Researcher: How does the starting nanobody sit on its target, a DUF465 domain-containing protein?

Target: MPVKHNLYADLGVTAEEFEAHKKKDSRLSTLEEDYLRKDKQVVEAEENASADEEVNRLRKERLKIKDEITVHLRKP

Starting design: QVQLQESGGGLVQPGSSLRLSCAASGFIFKYYDMHWVRQAPGKGPEWVSSISLNGGTTNYATSVKGRFSISRDNPSKTLYLQMNSLRPEDSAVYYCARSLLSLPGPDDSDLDYRGQGTQVTVSS

The predicted pose of the binder on its target:
Amino acid sequence: MPVKHNLYADLGVTAEEFEAHKKKDSRLSTLEEDYLRKDKQVVEAEENASADEEVNRLRKERLKIKDEITVHLRKP
Amino acid sequence: QVQLQESGGGLVQPGSSLRLSCAASGFIFKYYDMHWVRQAPGKGPEWVSSISLNGGTTNYATSVKGRFSISRDNPSKTLYLQMNSLRPEDSAVYYCARSLLSLPGPDDSDLDYRGQGTQVTVSS
């Protein structure tokens, strides 16, 4: 799906590299699921013309999850 | 404005049951995992239970497992905690909280508390 491709590009990894990290760190798998779910929520809120503050809140939450994934990728 | 309002507490005898409610407003309730946390006088907060945003996954602290049941009703934006076989050590103020991340057992830094809590007192 395009969302996963965009995430991996933003993180600076290939899909193969990310899968390898997930095998070693189960929190990455959970965080990826959280990211994909939040992205779907952002898209749904945008399509439903939700209030700007709600959409912006959801976008910030999506970014926070991506930042958390980055932290886990950089740990030994 | 994000709001959570807990209710349903009371003074009961050991072995009794209570059902707590948490009414949510100001956010899209179905987008968040929800938690119950309790705090007894002179003690730090103790995580009690969590439920995933769609209700499909529930988790409990070992001290309440088998006695407490968490549930949610997304259309009414309400979280519940059914507490059975209550013991004096269950006495506390109970708070509901939302979280962004799907982690088992919360670090307090991940929970967003917005309510006043509801008092549960179990005394013989």

Modeller: All structures and binding effects here are computed, not measured. Numbering is sequential along each chain, with no antibody scheme.

The binder lies against the target's helices. In CDR1, Ile28 rests on target Glu54, Tyr31 contacts target Gln41, Glu44 and Leu58, and Tyr32 hydrogen-bonds to target Glu61. CDR2's Leu53 leans on target Arg37. In CDR3, Leu100 and Leu101 meet at target Ile65, and Ser102 hydrogen-bonds to target Asp34. This design is the first incumbent, the best so far, from which changes are made.

Researcher: Claim: Y31W/Y32L makes a better binder. Agree or disagree?

Modeller: Disagree; predicted binding is far worse, with no reliable pose. These CDR1 changes remove the hydroxyls available to target Glu44 and Glu61, which may be the cost, though neither change is isolated.

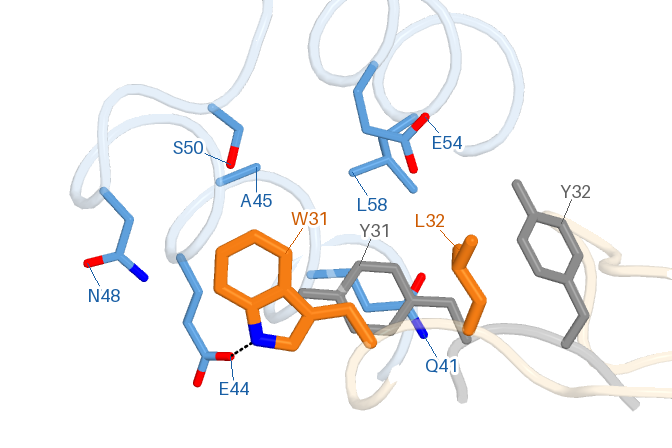
Y31W/Y32L near target Gln41, Glu44 and Leu58, with old side chains gray, new ones orange and target residues blue. In every panel, a dashed line is a polar contact in that particular model; the text follows the consensus of the predictions, so the two can differ.

Researcher: Does L100D/L101H improve binding?

Modeller: No, it is predicted to bind far worse, with no convincing placement. The CDR3 leucines cover target Leu31, Glu61, Lys64 and Ile65. Polar replacements probably suit that partly greasy patch poorly.

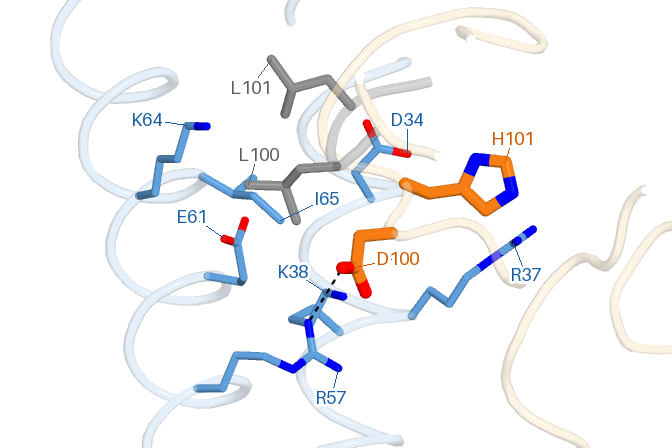
L100D/L101H near target Glu61, Lys64 and Ile65.

Researcher: Say whether S52N/L53M/L103T hurts or helps.

Modeller: It hurts predicted binding badly. In the incumbent, Ser52 has no steady contact, Leu53 rests on target Arg37, and Leu103 grazes target Arg27. The variant's pose is uncertain, and those modest contacts don't explain the loss.

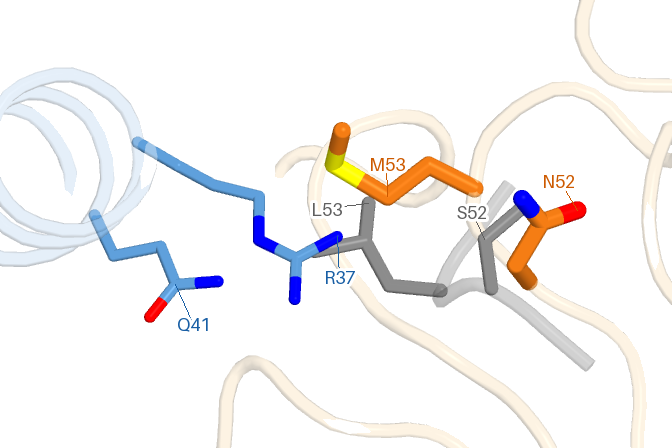
S52N/L53M near target Arg37 and Gln41.

Researcher: Relative to the incumbent, would G26F/I28P/L101I raise or lower binding?

Modeller: Lower it sharply, the prediction says, leaving no dependable pose. Binder Gly26 brushes target Arg57 and Ile28 meets target Glu54, so added bulk and proline might distort CDR1. Isoleucine could also fit target Leu31 and Ile65 differently from leucine.

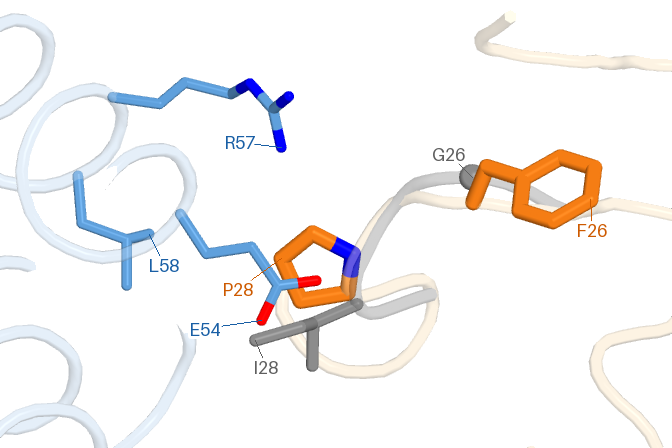
G26F/I28P near target Glu54, Arg57 and Leu58.

Researcher: Claim: L100E/L103I beats the incumbent. Agree?

Modeller: Disagree; modelled binding is far worse and the pose unresolved. Binder Leu103 only skims target Arg27, but Leu100 lies against target Glu61, which could repel a glutamate.

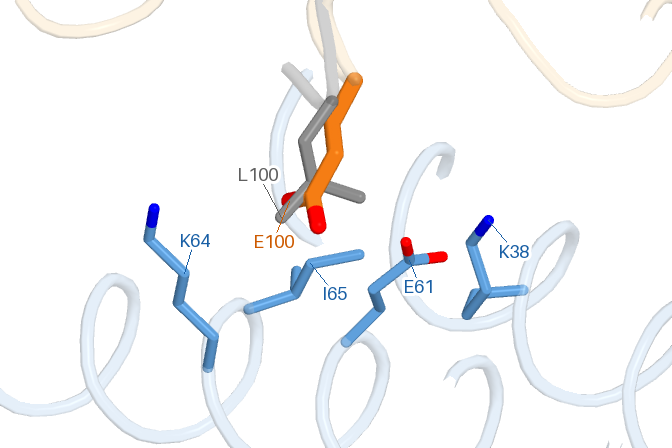
L100E near target Glu61, Lys64 and Ile65.

Researcher: Does G26N/I28V/Y32H bind better?

Modeller: No, far worse in the prediction, with no trustworthy pose. Histidine may miss binder Tyr32's hydrogen bond to target Glu61, valine offers target Glu54 less surface, and losing glycine may restrict the loop. Any could contribute.

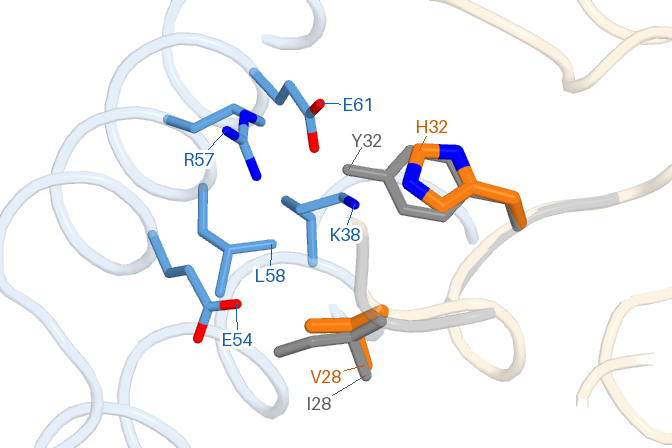
I28V/Y32H near target Glu54, Leu58 and Glu61.

Researcher: Does L53E/L103S/G105D hurt or help?

Modeller: It hurts predicted binding. Binder Glu53 stays against target Arg37, adding a salt bridge to it and a hydrogen bond to target Gln41. In CDR3, Ser103 loses leucine's faint touch on target Arg27, and position 105 still has no steady partner. The contacts don't explain the decline, but burying a charge can cost more in lost hydration than a salt bridge repays.

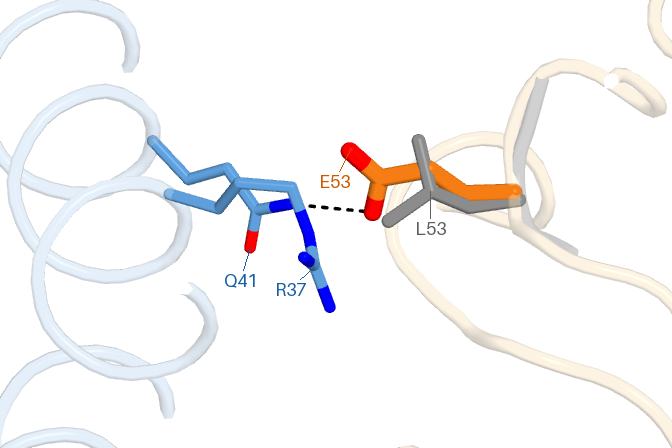
L53E near target Arg37 and Gln41.

Researcher: Would F27D raise or lower binding?

Modeller: It is expected to lower it greatly, and no clear pose emerges. Binder Phe27 hardly reaches target Arg57, so its ring may matter instead for supporting CDR1's shape.

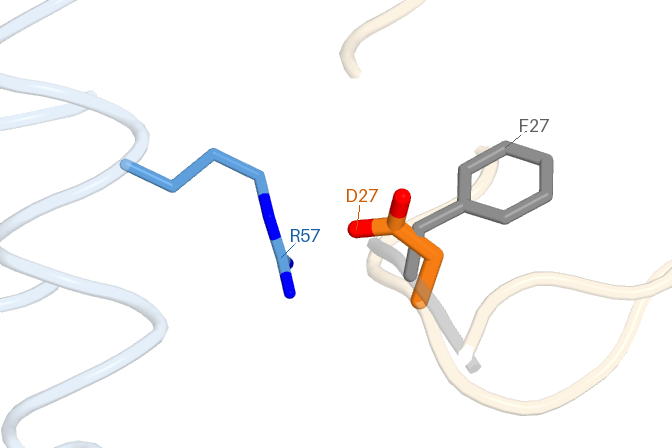
F27D near target Arg57.

Researcher: Claim: L53W/S109D is the better binder. Agree or disagree?

Modeller: Disagree; computed binding is far worse, without a credible placement. Tryptophan may be too bulky where binder Leu53 meets target Arg37. Binder Ser109 has no steady contact, but its change could matter indirectly.

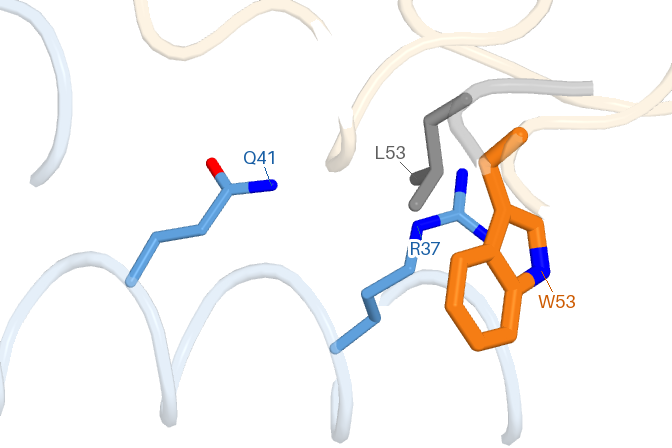
L53W near target Arg37 and Gln41.

Researcher: Does L101Y improve binding?

Modeller: Yes, predicted binding goes up, and this becomes the incumbent. In CDR3, Tyr101 keeps leucine's contacts with target Leu31 and Ile65 and also reaches target Glu68. Its ring plausibly covers the hydrophobic patch while its hydroxyl suits the polar rim. Binder Arg98 also gains a salt bridge to target Glu61.

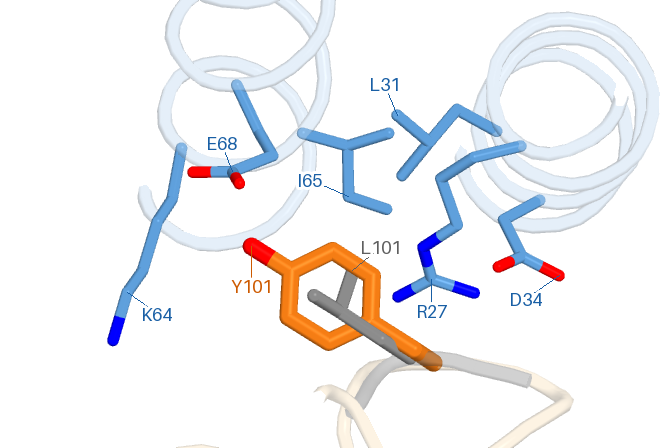
L101Y near target Leu31, Ile65 and Glu68.

Researcher: Say whether adding L103T/G105D hurts or helps.

Modeller: It helps predicted binding, and both changes carry forward. Where binder Leu103 grazes target Arg27 and Thr30, Thr103 makes a backbone hydrogen bond with that arginine. Binder Asp105 has no steady contact here, though its charge may suit the same arginine, which Gly105 brushes. Binder Arg98 loses its salt bridge. Neither change can take sole credit.

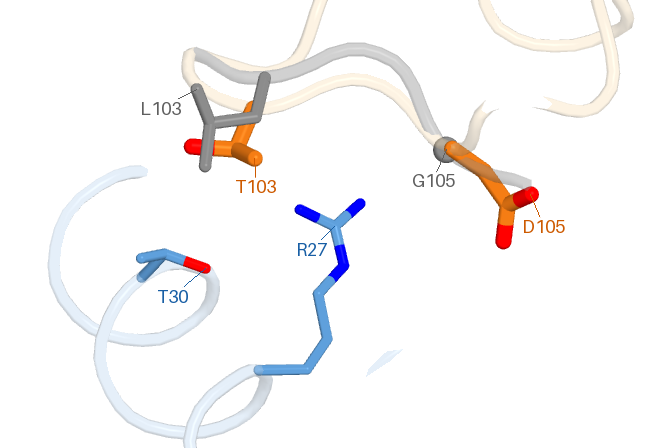
L103T/G105D near target Arg27 and Thr30.

Researcher: Relative to that incumbent, would D33N/L53P/P106A raise or lower binding?

Modeller: Raise it, by the prediction, so all three are kept. Binder position 33 trades a salt bridge with target Arg37 for a light touch on target Asp34. Binder Pro53 still rests on that arginine, and position 106 has no steady contact before or after.

Meanwhile, binder Tyr31 shifts its hydrogen bond and packing from target Glu44 to Glu54, and gains a backbone hydrogen bond with target Lys38. The loops may be settling into a better fit, though this round cannot show which change is responsible.

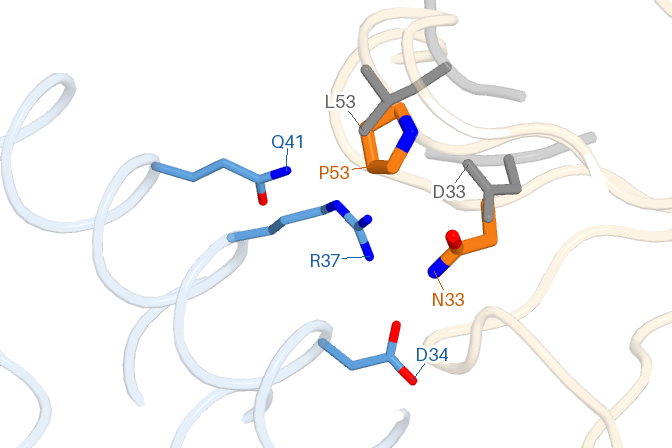
D33N/L53P near target Asp34, Arg37 and Gln41.

Researcher: Claim: S102K improves on the incumbent. Agree?

Modeller: Disagree; predicted binding is far worse, with no reliable pose. Binder Ser102 holds target Asp34 through side-chain and backbone hydrogen bonds. Lysine offers a complementary charge but is probably too long for that arrangement.

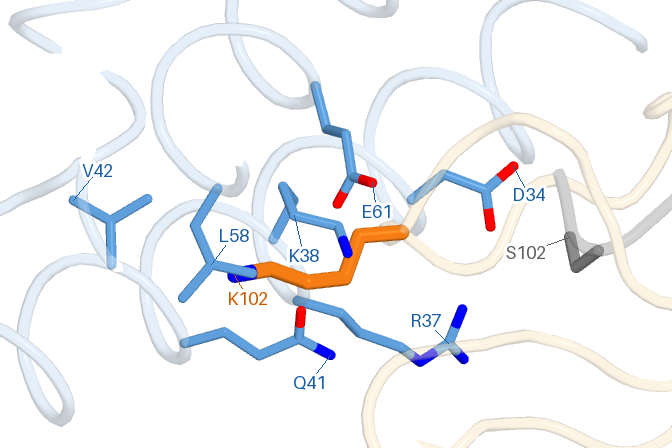
S102K near target Asp34, Arg37 and Lys38.

Researcher: Does Y31N/L100H bind better?

Modeller: No, modelled binding drops steeply and the placement is uncertain. Asparagine probably cannot span target Gln41, Glu54 and Leu58 as binder Tyr31 does, and histidine may fit less well than leucine against target Glu61 and Lys64.

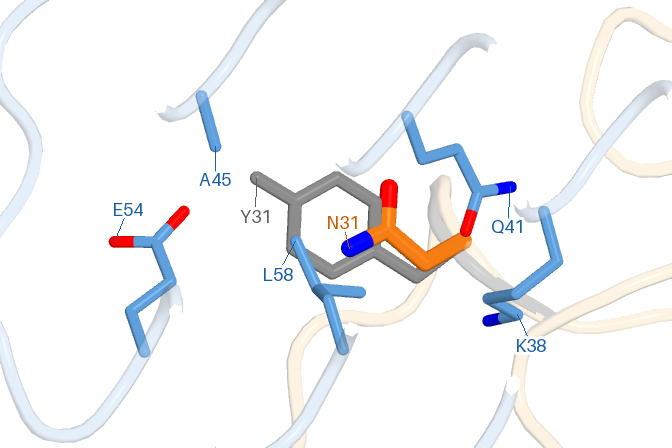
Y31N near target Gln41, Glu54 and Leu58.

Researcher: Does Y32D/S102H/T103Y hurt or help?

Modeller: It hurts computed binding. Binder Asp32 gains a salt bridge to target Arg57, but puts negative charge beside target Glu61 in place of tyrosine's hydrogen bond and packing. Binder His102 keeps the bonds to target Asp34 and adds target Thr30 and Glu33. Binder Tyr103 loses threonine's hydrogen bond to target Thr30, and Asp105 stops resting on target Arg27. With binder Arg98 also nearing target Arg57, repulsion and lost contacts may outweigh the gains.

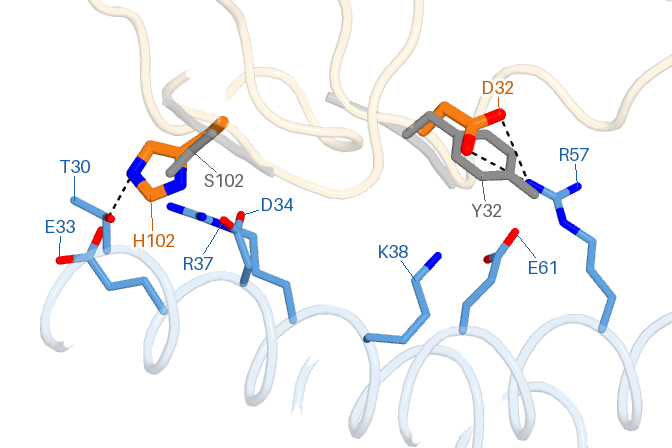
Y32D/S102H near target Glu33, Asp34, Arg57 and Glu61.

Researcher: Would L100R/D105Q raise or lower binding?

Modeller: It is expected to lower it greatly, leaving no convincing pose. Arginine at binder position 100 could crowd or repel target Lys64. In the incumbent, Asp105 now forms a salt bridge with target Arg27, despite lying near target Glu68, and neutral glutamine cannot keep that bridge.

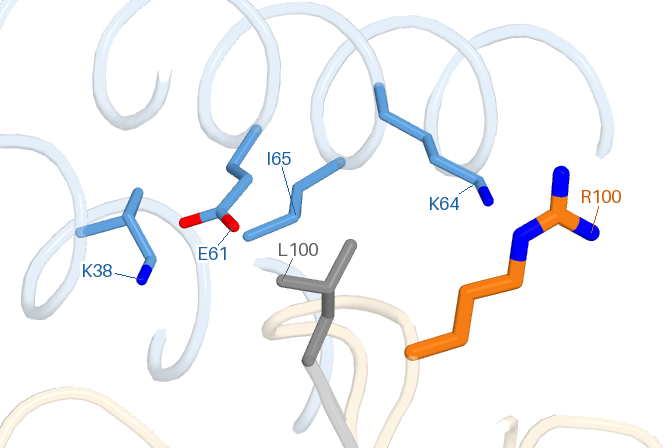
L100R near target Glu61, Lys64 and Ile65.

Researcher: Which design is best overall?

Modeller: The one carrying D33N/L53P/L101Y/L103T/G105D/P106A. It is predicted to bind far better than the start, with a confidently modelled interface.

Final design: QVQLQESGGGLVQPGSSLRLSCAASGFIFKYYNMHWVRQAPGKGPEWVSSISPNGGTTNYATSVKGRFSISRDNPSKTLYLQMNSLRPEDSAVYYCARSLYSTPDADDSDLDYRGQGTQVTVSS

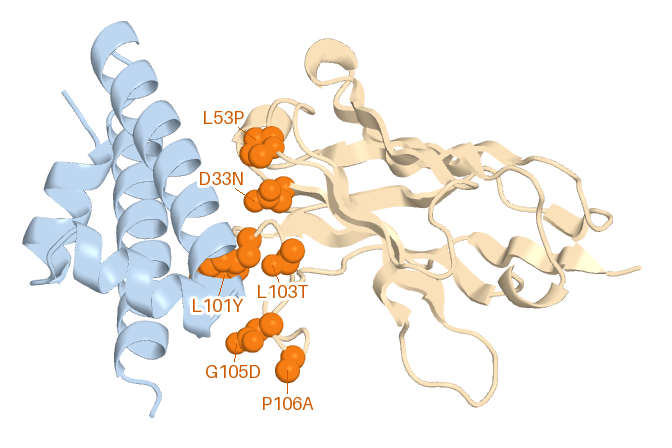
The final complex, with the target pale blue, the binder pale orange and side chains that differ from the start as orange spheres.

Researcher: What does this target want from a binder?

Modeller: In CDR1, the predictions favor Tyr31 across target Gln41, Glu54 and Leu58, Tyr32 bonded to target Glu61, and hydrophobic Phe27 and Ile28. In CDR2, they favor compact Pro53, joined by Ser52 and Thr57 at target Arg37.

In CDR3, they favor nonpolar Leu100 against target Glu61 and Lys64, aromatic Tyr101 over target Leu31 and Ile65, and small, polar Ser102 at target Asp34. Binder Thr103 bonds to target Arg27 and Thr30, while binder Asp105 and Asp110 pair with that arginine.

They disfavor aspartate at binder position 27 and lysine at 102. Less certainly, because those changes come in combinations, they disfavor replacing the tyrosines at 31 and 32, bulk at 53, and charged or polar side chains at 100.